Q: The target is the DinB-like domain-containing protein from Arachidicoccus sp. BS20, possibly just one domain of it. Target sequence: MMPRPQQNEYPPYFERYISLVEGESIAEVISKYNDEQLNYVDALPNDKANFAYAENKWTVKEAVQHISDTERVFAYRILAMSRGEMQTLTGFDQNIYAQNSNVLRRSFDDVKEEFKAVRYATNILLRSLSEEQLLRVGNVADYKVSAKAFAFNIYGHFIHHQHILKEKYSL
Starting binder: QKLTPAERRALYDSVRPRAKAKFEAYQRRRRRRGDPASDAALEAFEQGLTPLEQLVLPIVYLGGDYDDFEN

Modelled complex:
């Protein structure tokens, strides 16, 4: 049996994302959410790409790029833990990533295609992992987190931003 | 007391380097001692931080979102 992440598998901070995800296994989570999340991004209107609901907020395009960047980092952590990496994994600075993303030069279609490609690779990785590999715990900076917790976080972090896009951007 | 979005961003930008410096000093001390990361040691370190510093560290290192700082 491969239950959802228990609270001792992740820092309390991640409860805000993991609690948004229904399902008792990563296979169930993928089945429930993946097509819906891909379709949501694909359906985002291109004429809203540069829209932000307030000063100093991301545009829609920037928000989607942030989702992809975060998923790549979380998937790398899952990969590292599943492969037996014993080294402490580094954090990442979202401000530096945003400043260097070049998202203003990219079309929204290109950004959407990146999200699809990232998620496709994520799901192949997740489906390849044994229950034992998902339970492996790594160190991110000094935080202890399981691969399974990051897998749920990928989907929960999307849901978090999906809620913001729906509620604040009316999308 | 409500901050504008610009004031809240400025507060984040002022807290972030201090929180990072404290955390990196803690990590250097832990590595110098040869101690592995542990939940208990991390909790003890975090007790010495302000609430804003505690919130900023997961955003910087774990992949949390700036939006969490706004609430």
All structures and outcomes discussed here are computed, and none has been measured in an experiment. The first round makes A37V/G64I. Both residues sit in binder loops: A37 packs against the target's D142, and G64 offers only a backbone H-bond to the target's Q94. What happens?

A: The double mutant is predicted to bind better than the start, so both mutations are carried forward. V37 now packs against N139, D142 and K144 of the target and adds a backbone H-bond to K144. I64 keeps the bond to Q94 and packs on Y13, F14 and Y17. The likely reason is added nonpolar surface at two sparsely filled spots, though the pair doesn't show which mutation matters more.

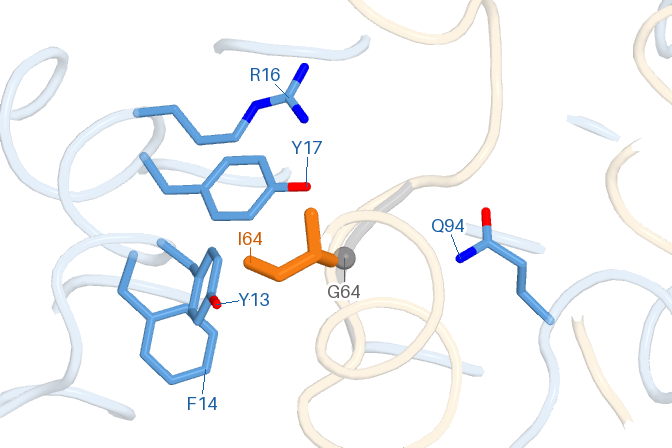
Close-up of G64I, with the old side chain in gray, the new one in orange and target residues Y13, F14, R16, Y17 and Q94 in blue. In every panel, a dashed line is a polar contact in that particular model; only those that persist from model to model count as bonds in the text.

Q: Next comes R9S/L62Q. On helix 1, the binder's R9 H-bonds to the target's N95. On helix 3, L62 packs among P11, Y13, F14, V140 and Y143, and its backbone H-bonds to the target's R77. Does the surface accept two small or polar replacements?

A: Computed binding goes down sharply, and the running best stays as it was. The model no longer settles on a clear placement for this binder, so there are no new contacts to read. A plausible cause is Q62, which puts a polar group where leucine met a largely nonpolar pocket, but the loss of R9 could contribute.

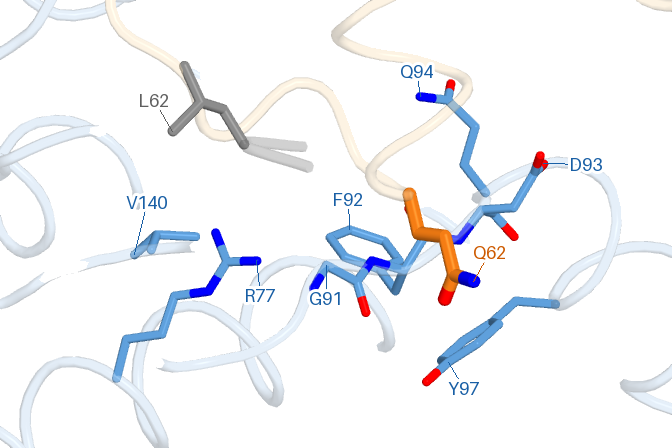
L62Q laid onto the earlier design's pose, near target residues R77, G91, F92, D93, Q94, Y97 and V140.

Q: V37R/I64G returns to the two loops. V37 touches N139, D142 and K144 of the target, and I64 packs on Y13, F14 and Y17. Can an arginine at 37 pay for a glycine at 64?

A: Apparently not: this is expected to be a weaker binder than the running best, which is kept. R37 does gain a salt bridge with the target's D142 and H-bonds to T88 and the backbone of A141. G64 retains only its backbone bond to Q94. The lost packing at 64 may outweigh the new polar contacts, though the round can't separate the two.

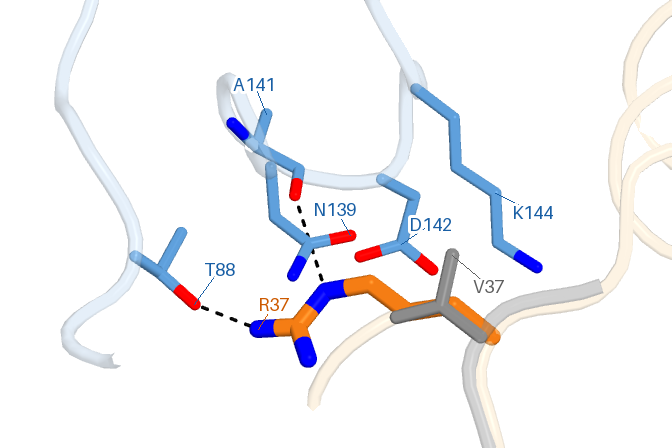
Close-up of V37R with target residues T88, N139, A141, D142 and K144.

Q: G63V/I64T changes neighbors in the same loop. G63 lies close to Y17, F74, R77 and F92 of the target without firm contact, and I64 packs as before. How does this pair fare?

A: It is predicted to bind far worse, and neither mutation is kept. No dependable pose emerges. V63 adds bulk where glycine sits close to several large target residues, while T64 is smaller and more polar than isoleucine. Either change could be responsible.

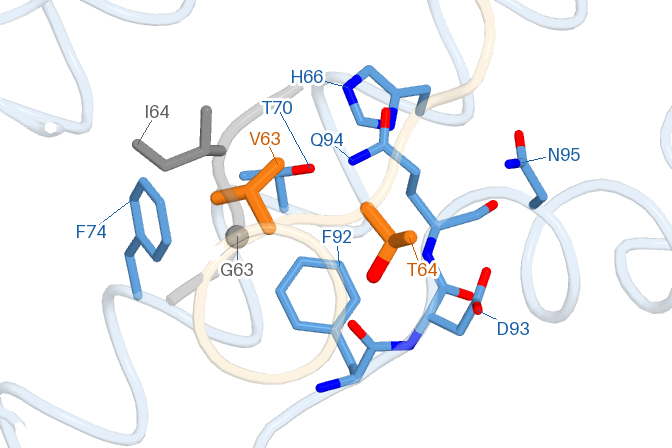
G63V and I64T laid onto the earlier design's pose, near target residues H66, T70, F74, F92, D93, Q94 and N95.

Q: Now V60A/L62V, two trims on helix 3. V60 makes a backbone-to-backbone H-bond with the target's F92, and L62 fills the pocket described earlier. Is a smaller nonpolar residue enough?

A: Predicted affinity is much lower, so V60 and L62 remain. The binder's placement is again uncertain. Both new side chains are still nonpolar, which suggests that size matters here as well as polarity, but the loss can't be assigned to one position.

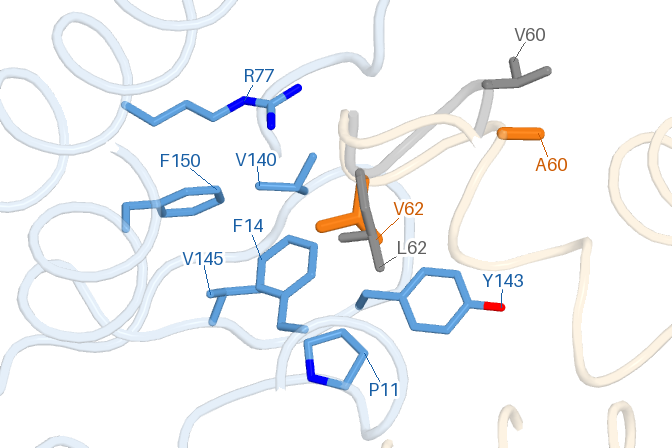
Close-up of V60A and L62V with target residues P11, F14, R77, V140, Y143, V145 and F150.

Q: L62F/D65H goes larger at 62. It also replaces D65, a loop residue whose side chain H-bonds to Y17, H66, H157 and H161 of the target. What does the model expect?

A: A far weaker binder, with no trustworthy pose, so the running best is unchanged. F62 may be too bulky for the space leucine occupies. H65 gives up a negative charge that faces a cluster of target histidines. Both are reasonable suspects.

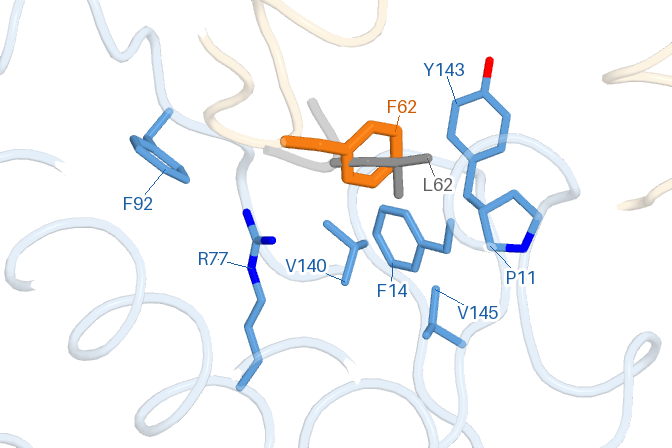
Close-up of L62F with target residues P11, F14, R77, F92, V140, Y143 and V145.

Q: In E46W/E70D, E46 on helix 2 both H-bonds to and packs on the target's Y13 and Y143. E70 on helix 4 has no lasting contact in the running best. Would an aromatic side chain suit those tyrosines?

A: This version is predicted to bind far worse and is dropped. W46 still packs on Y143 but loses Y13 and both H-bonds, while D70 comes only loosely near the target's K57. Tryptophan can't replace the carboxylate's H-bonds to the two tyrosines, which probably accounts for part of the drop.

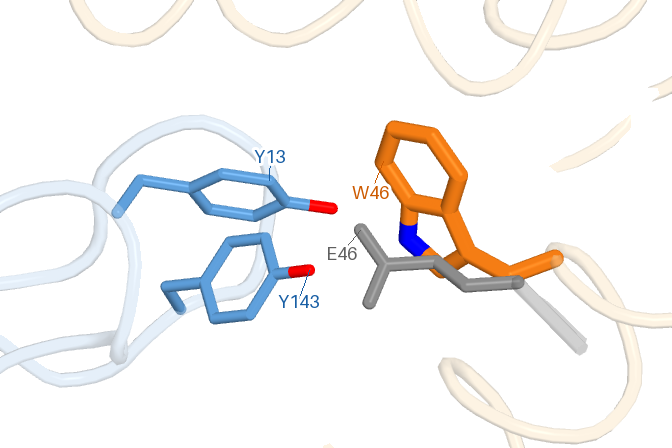
Close-up of E46W with target residues Y13 and Y143.

Q: Y12I/D65L comes next. Y12 on helix 1 makes only slight contact with the target's D93 and N95, whereas D65 holds its network of H-bonds. What if both become nonpolar?

A: Computed binding falls steeply, and both original residues stay. The model finds no convincing pose. L65 can't form side-chain H-bonds to Y17 or the histidines, so it is the likelier culprit, though Y12I was never tested alone.

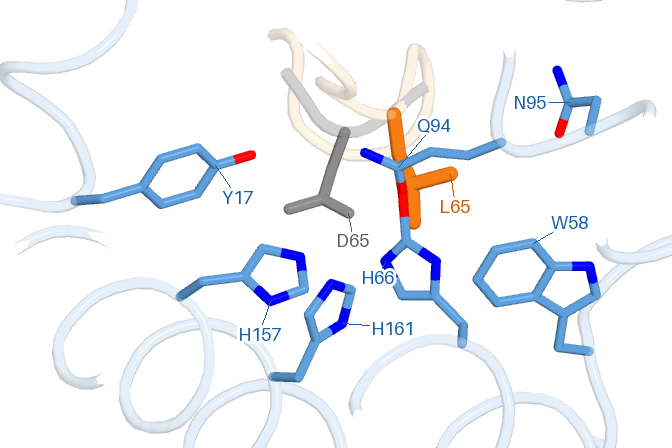
Close-up of D65L with target residues Y17, W58, H66, Q94, N95, H157 and H161.

Q: R16S/P58A pairs helix 1 with helix 3. The binder's R16 forms a salt bridge with the target's D93, and P58 packs on the target's Y13. Are these contacts dispensable?

A: Not as a pair: affinity is expected to be greatly reduced, and the running best holds. The binding pose is lost. Serine has no charge to pair with D93, which offers one explanation, but P58A changes at the same time.

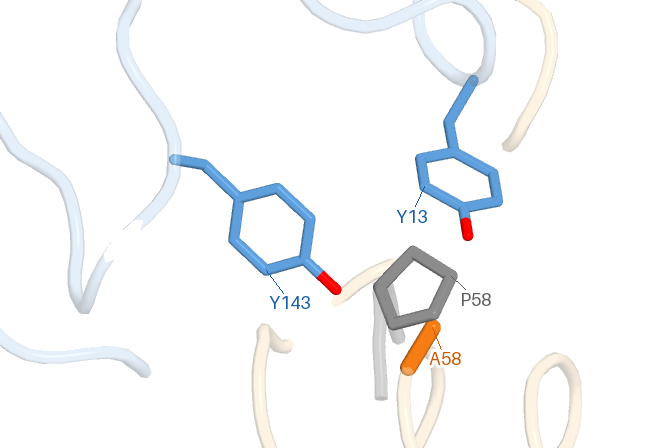
P58A laid onto the earlier design's pose, near target residues Y13 and Y143.

Q: With Q54R/G63P, Q54 on helix 3 only grazes the target's Y13, and G63 again sits near Y17, F74, R77 and F92. Can proline work where glycine was?

A: The pair is predicted to bind worse, so neither mutation is adopted. P63 does pack on the target's F74 and F92, and R54 still only grazes Y13. Elsewhere, R9 loses its H-bond to N95, E46 its packing on Y143 and L62 its packing on V140. Proline's rigidity may shift the binder slightly, costing more than it adds.

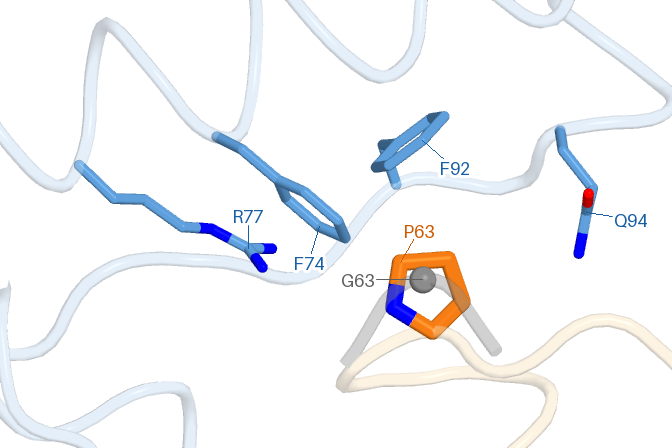
Close-up of G63P with target residues F74, R77, F92 and Q94.

Q: Y66F/D68A alters helix 4. Y66 packs on the target's Q94 and H-bonds to it through its backbone, while D68 has no lasting contact in the running best. Does removing a hydroxyl and a carboxylate matter?

A: It is expected to enhance affinity, and both mutations join the running best. F66 keeps the backbone bond to Q94 but not the side-chain packing, and A68 lies only near the target's R16. The neighboring D67 now forms a salt bridge with that arginine. This new charge pair may help, but the contacts don't settle which mutation deserves credit.

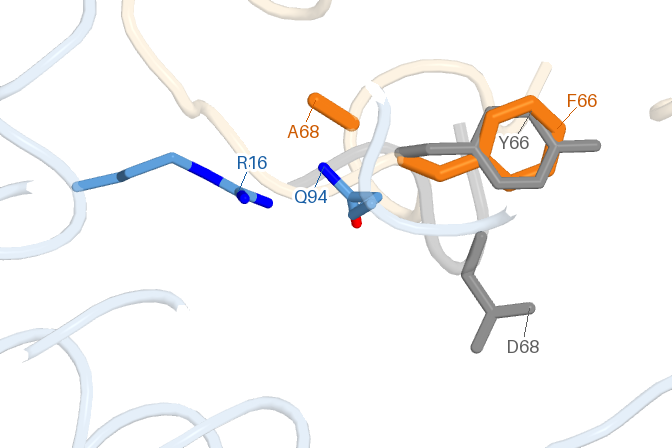
Y66F and D68A, with the old binder laid onto the new pose, near target residues R16 and Q94.

Q: R30S/L42M is next. R30 on helix 1 packs on the target's D142 and forms a salt bridge with it; L42 on helix 2 packs on Y143. What follows?

A: A weaker binder, according to the prediction, so R30 and L42 are retained. S30 has no lasting contact, while M42 reaches both D142 and Y143. Some new polar contacts form nearby, including R31 with T88, but F23 no longer packs on D142. Losing the positive charge opposite D142 is a likely cost.

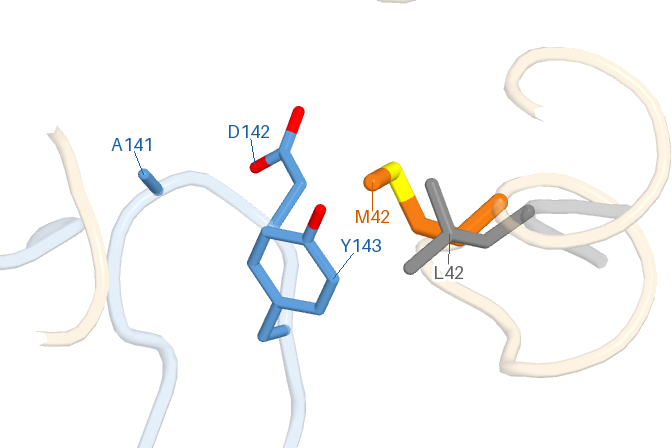
Close-up of L42M with target residues A141, D142 and Y143.

Q: R9T/Q27M touches two helix 1 residues: R9, H-bonded to the target's N95, and Q27, H-bonded to D142. Can they lose those polar groups?

A: Predicted affinity is far lower, and the running best survives intact. No reliable pose remains. M27 is about as long as glutamine but can't offer the same H-bond to D142, which may be the problem. R9T is an equally open possibility.

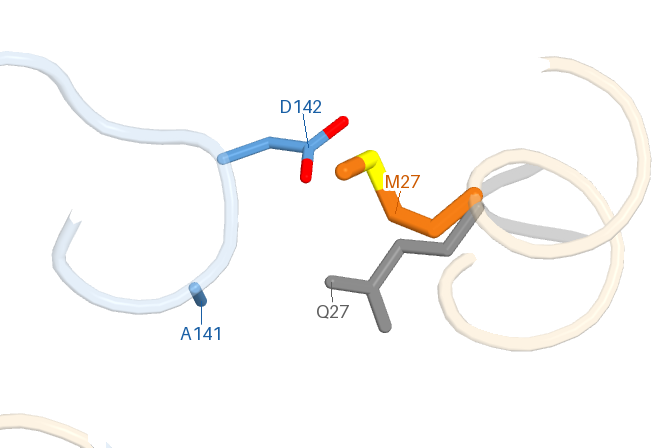
Q27M laid onto the earlier design's pose, near target residues A141 and D142.

Q: I59L/D65E makes two conservative swaps. I59 on helix 3 lies loosely near F92 and Q94 of the target, and D65 keeps its H-bonds to Y17, H66, H157 and H161. Is keeping the charge at 65 sufficient?

A: Even so, the binder is predicted to bind far worse, and D65 and I59 stay. E65 still H-bonds to the three histidines but loses its side-chain bond to Y17. L59 packs on Q94, while L62 loses P11, Y13 and its backbone bond to R77. Glutamate's extra length may disturb a close fit, though I59L could also contribute.

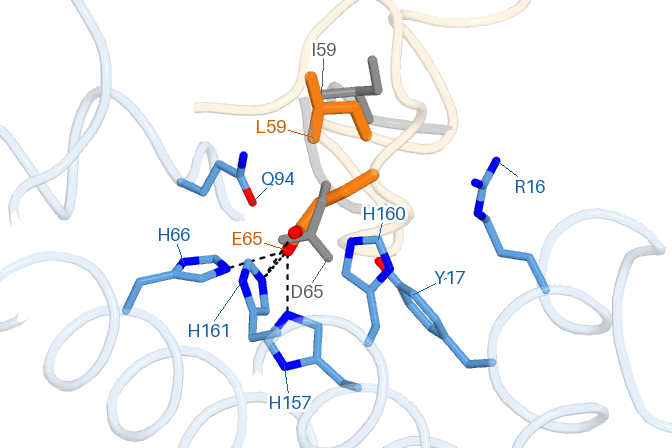
Close-up of I59L and D65E with target residues R16, Y17, H66, Q94, H157, H160 and H161.

Q: D39T/P58A brings P58A back on a newer background. D39 on helix 2 is only marginally near the target's K144, and P58 packs on Y13. What does this pairing do?

A: Computed binding goes up, and both mutations are carried forward. A58 still packs on Y13, and T39 remains only marginally near K144. V37 loses its backbone bond to K144 and E46 its H-bond to Y143, so the contacts don't explain the gain. The result does suggest that P58A need not be harmful, making R16S the stronger suspect in the earlier pair.

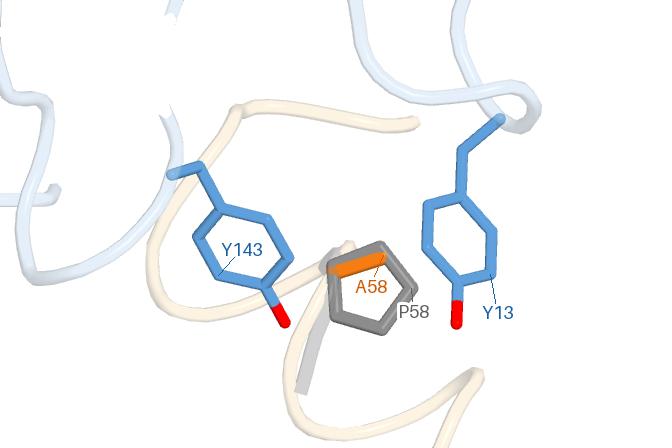
Close-up of P58A with target residues Y13 and Y143.

Q: Q27L/Q54I replaces two glutamines. Q27 H-bonds to the target's D142, and Q54 is loosely near Y13 and Y143. Would nonpolar side chains serve as well?

A: The prediction is a far weaker binder without a dependable pose, so the mutations are discarded. L27 can't H-bond to D142 through its side chain, consistent with the drop seen with Q27M. Q54I may also play a part.

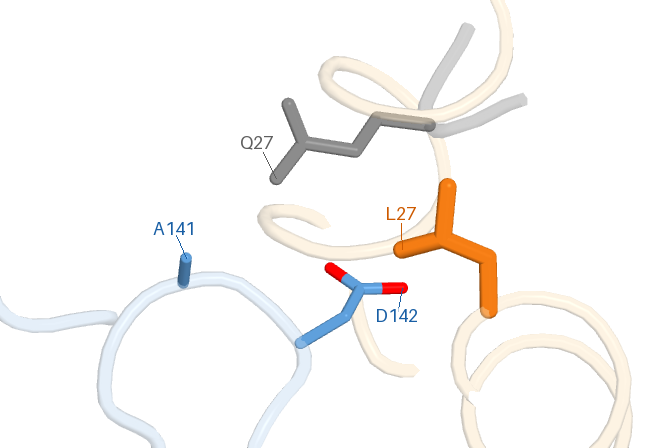
Q27L laid onto the earlier design's pose, near target residues A141 and D142.

Q: Which design is best overall, and what does it carry?

A: It is the running best set by D39T/P58A, which combines A37V, D39T, P58A, G64I, Y66F and D68A. It is predicted to bind far better than the starting binder.
Final binder: QKLTPAERRALYDSVRPRAKAKFEAYQRRRRRRGDPVSTAALEAFEQGLTPLEQLVLAIVYLGIDFDAFEN

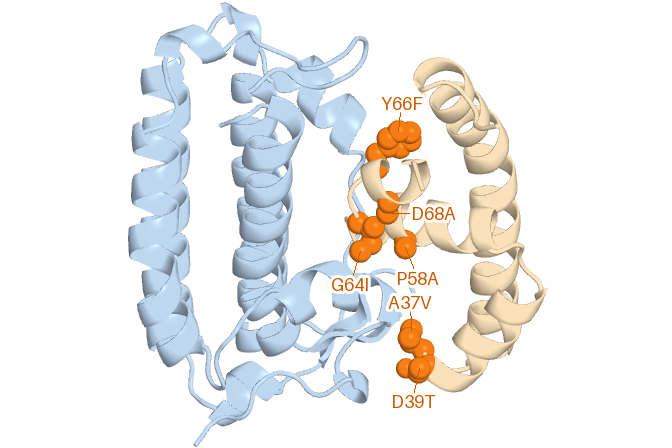
The whole final complex, with the target in pale blue, the binder in pale orange and the side chains that differ from the start as orange spheres.

Q: What does this target want from a binder?

A: The predictions favor a leucine at 62, set among P11, Y13, F14, V140 and Y143. Glutamine, valine and phenylalanine all fare far worse there, though always alongside another mutation. They also favor aspartate at 65, facing Y17 and the histidines; histidine, leucine and even glutamate come out far worse, again in pairs.

At 64, a sizeable nonpolar side chain such as isoleucine looks better than glycine or threonine, while 63 is best left as glycine. Valine suits 37, where arginine's extra polar contacts bring no net gain in its one pairing.

Along helix 1, keep positive charge at 16 and 30, opposite D93 and D142, and an H-bonding glutamine at 27. On helix 2, glutamate at 46 suits Y13 and Y143 better than tryptophan appears to. Alanine is acceptable at 58, and F66 with A68 works as a pair.

What to avoid is polarity or a changed size at 62, any substitute yet tried at 65, and the loss of charged or H-bonding groups facing D93 and D142. Because every round changes two residues, these are leanings about single positions, not proofs.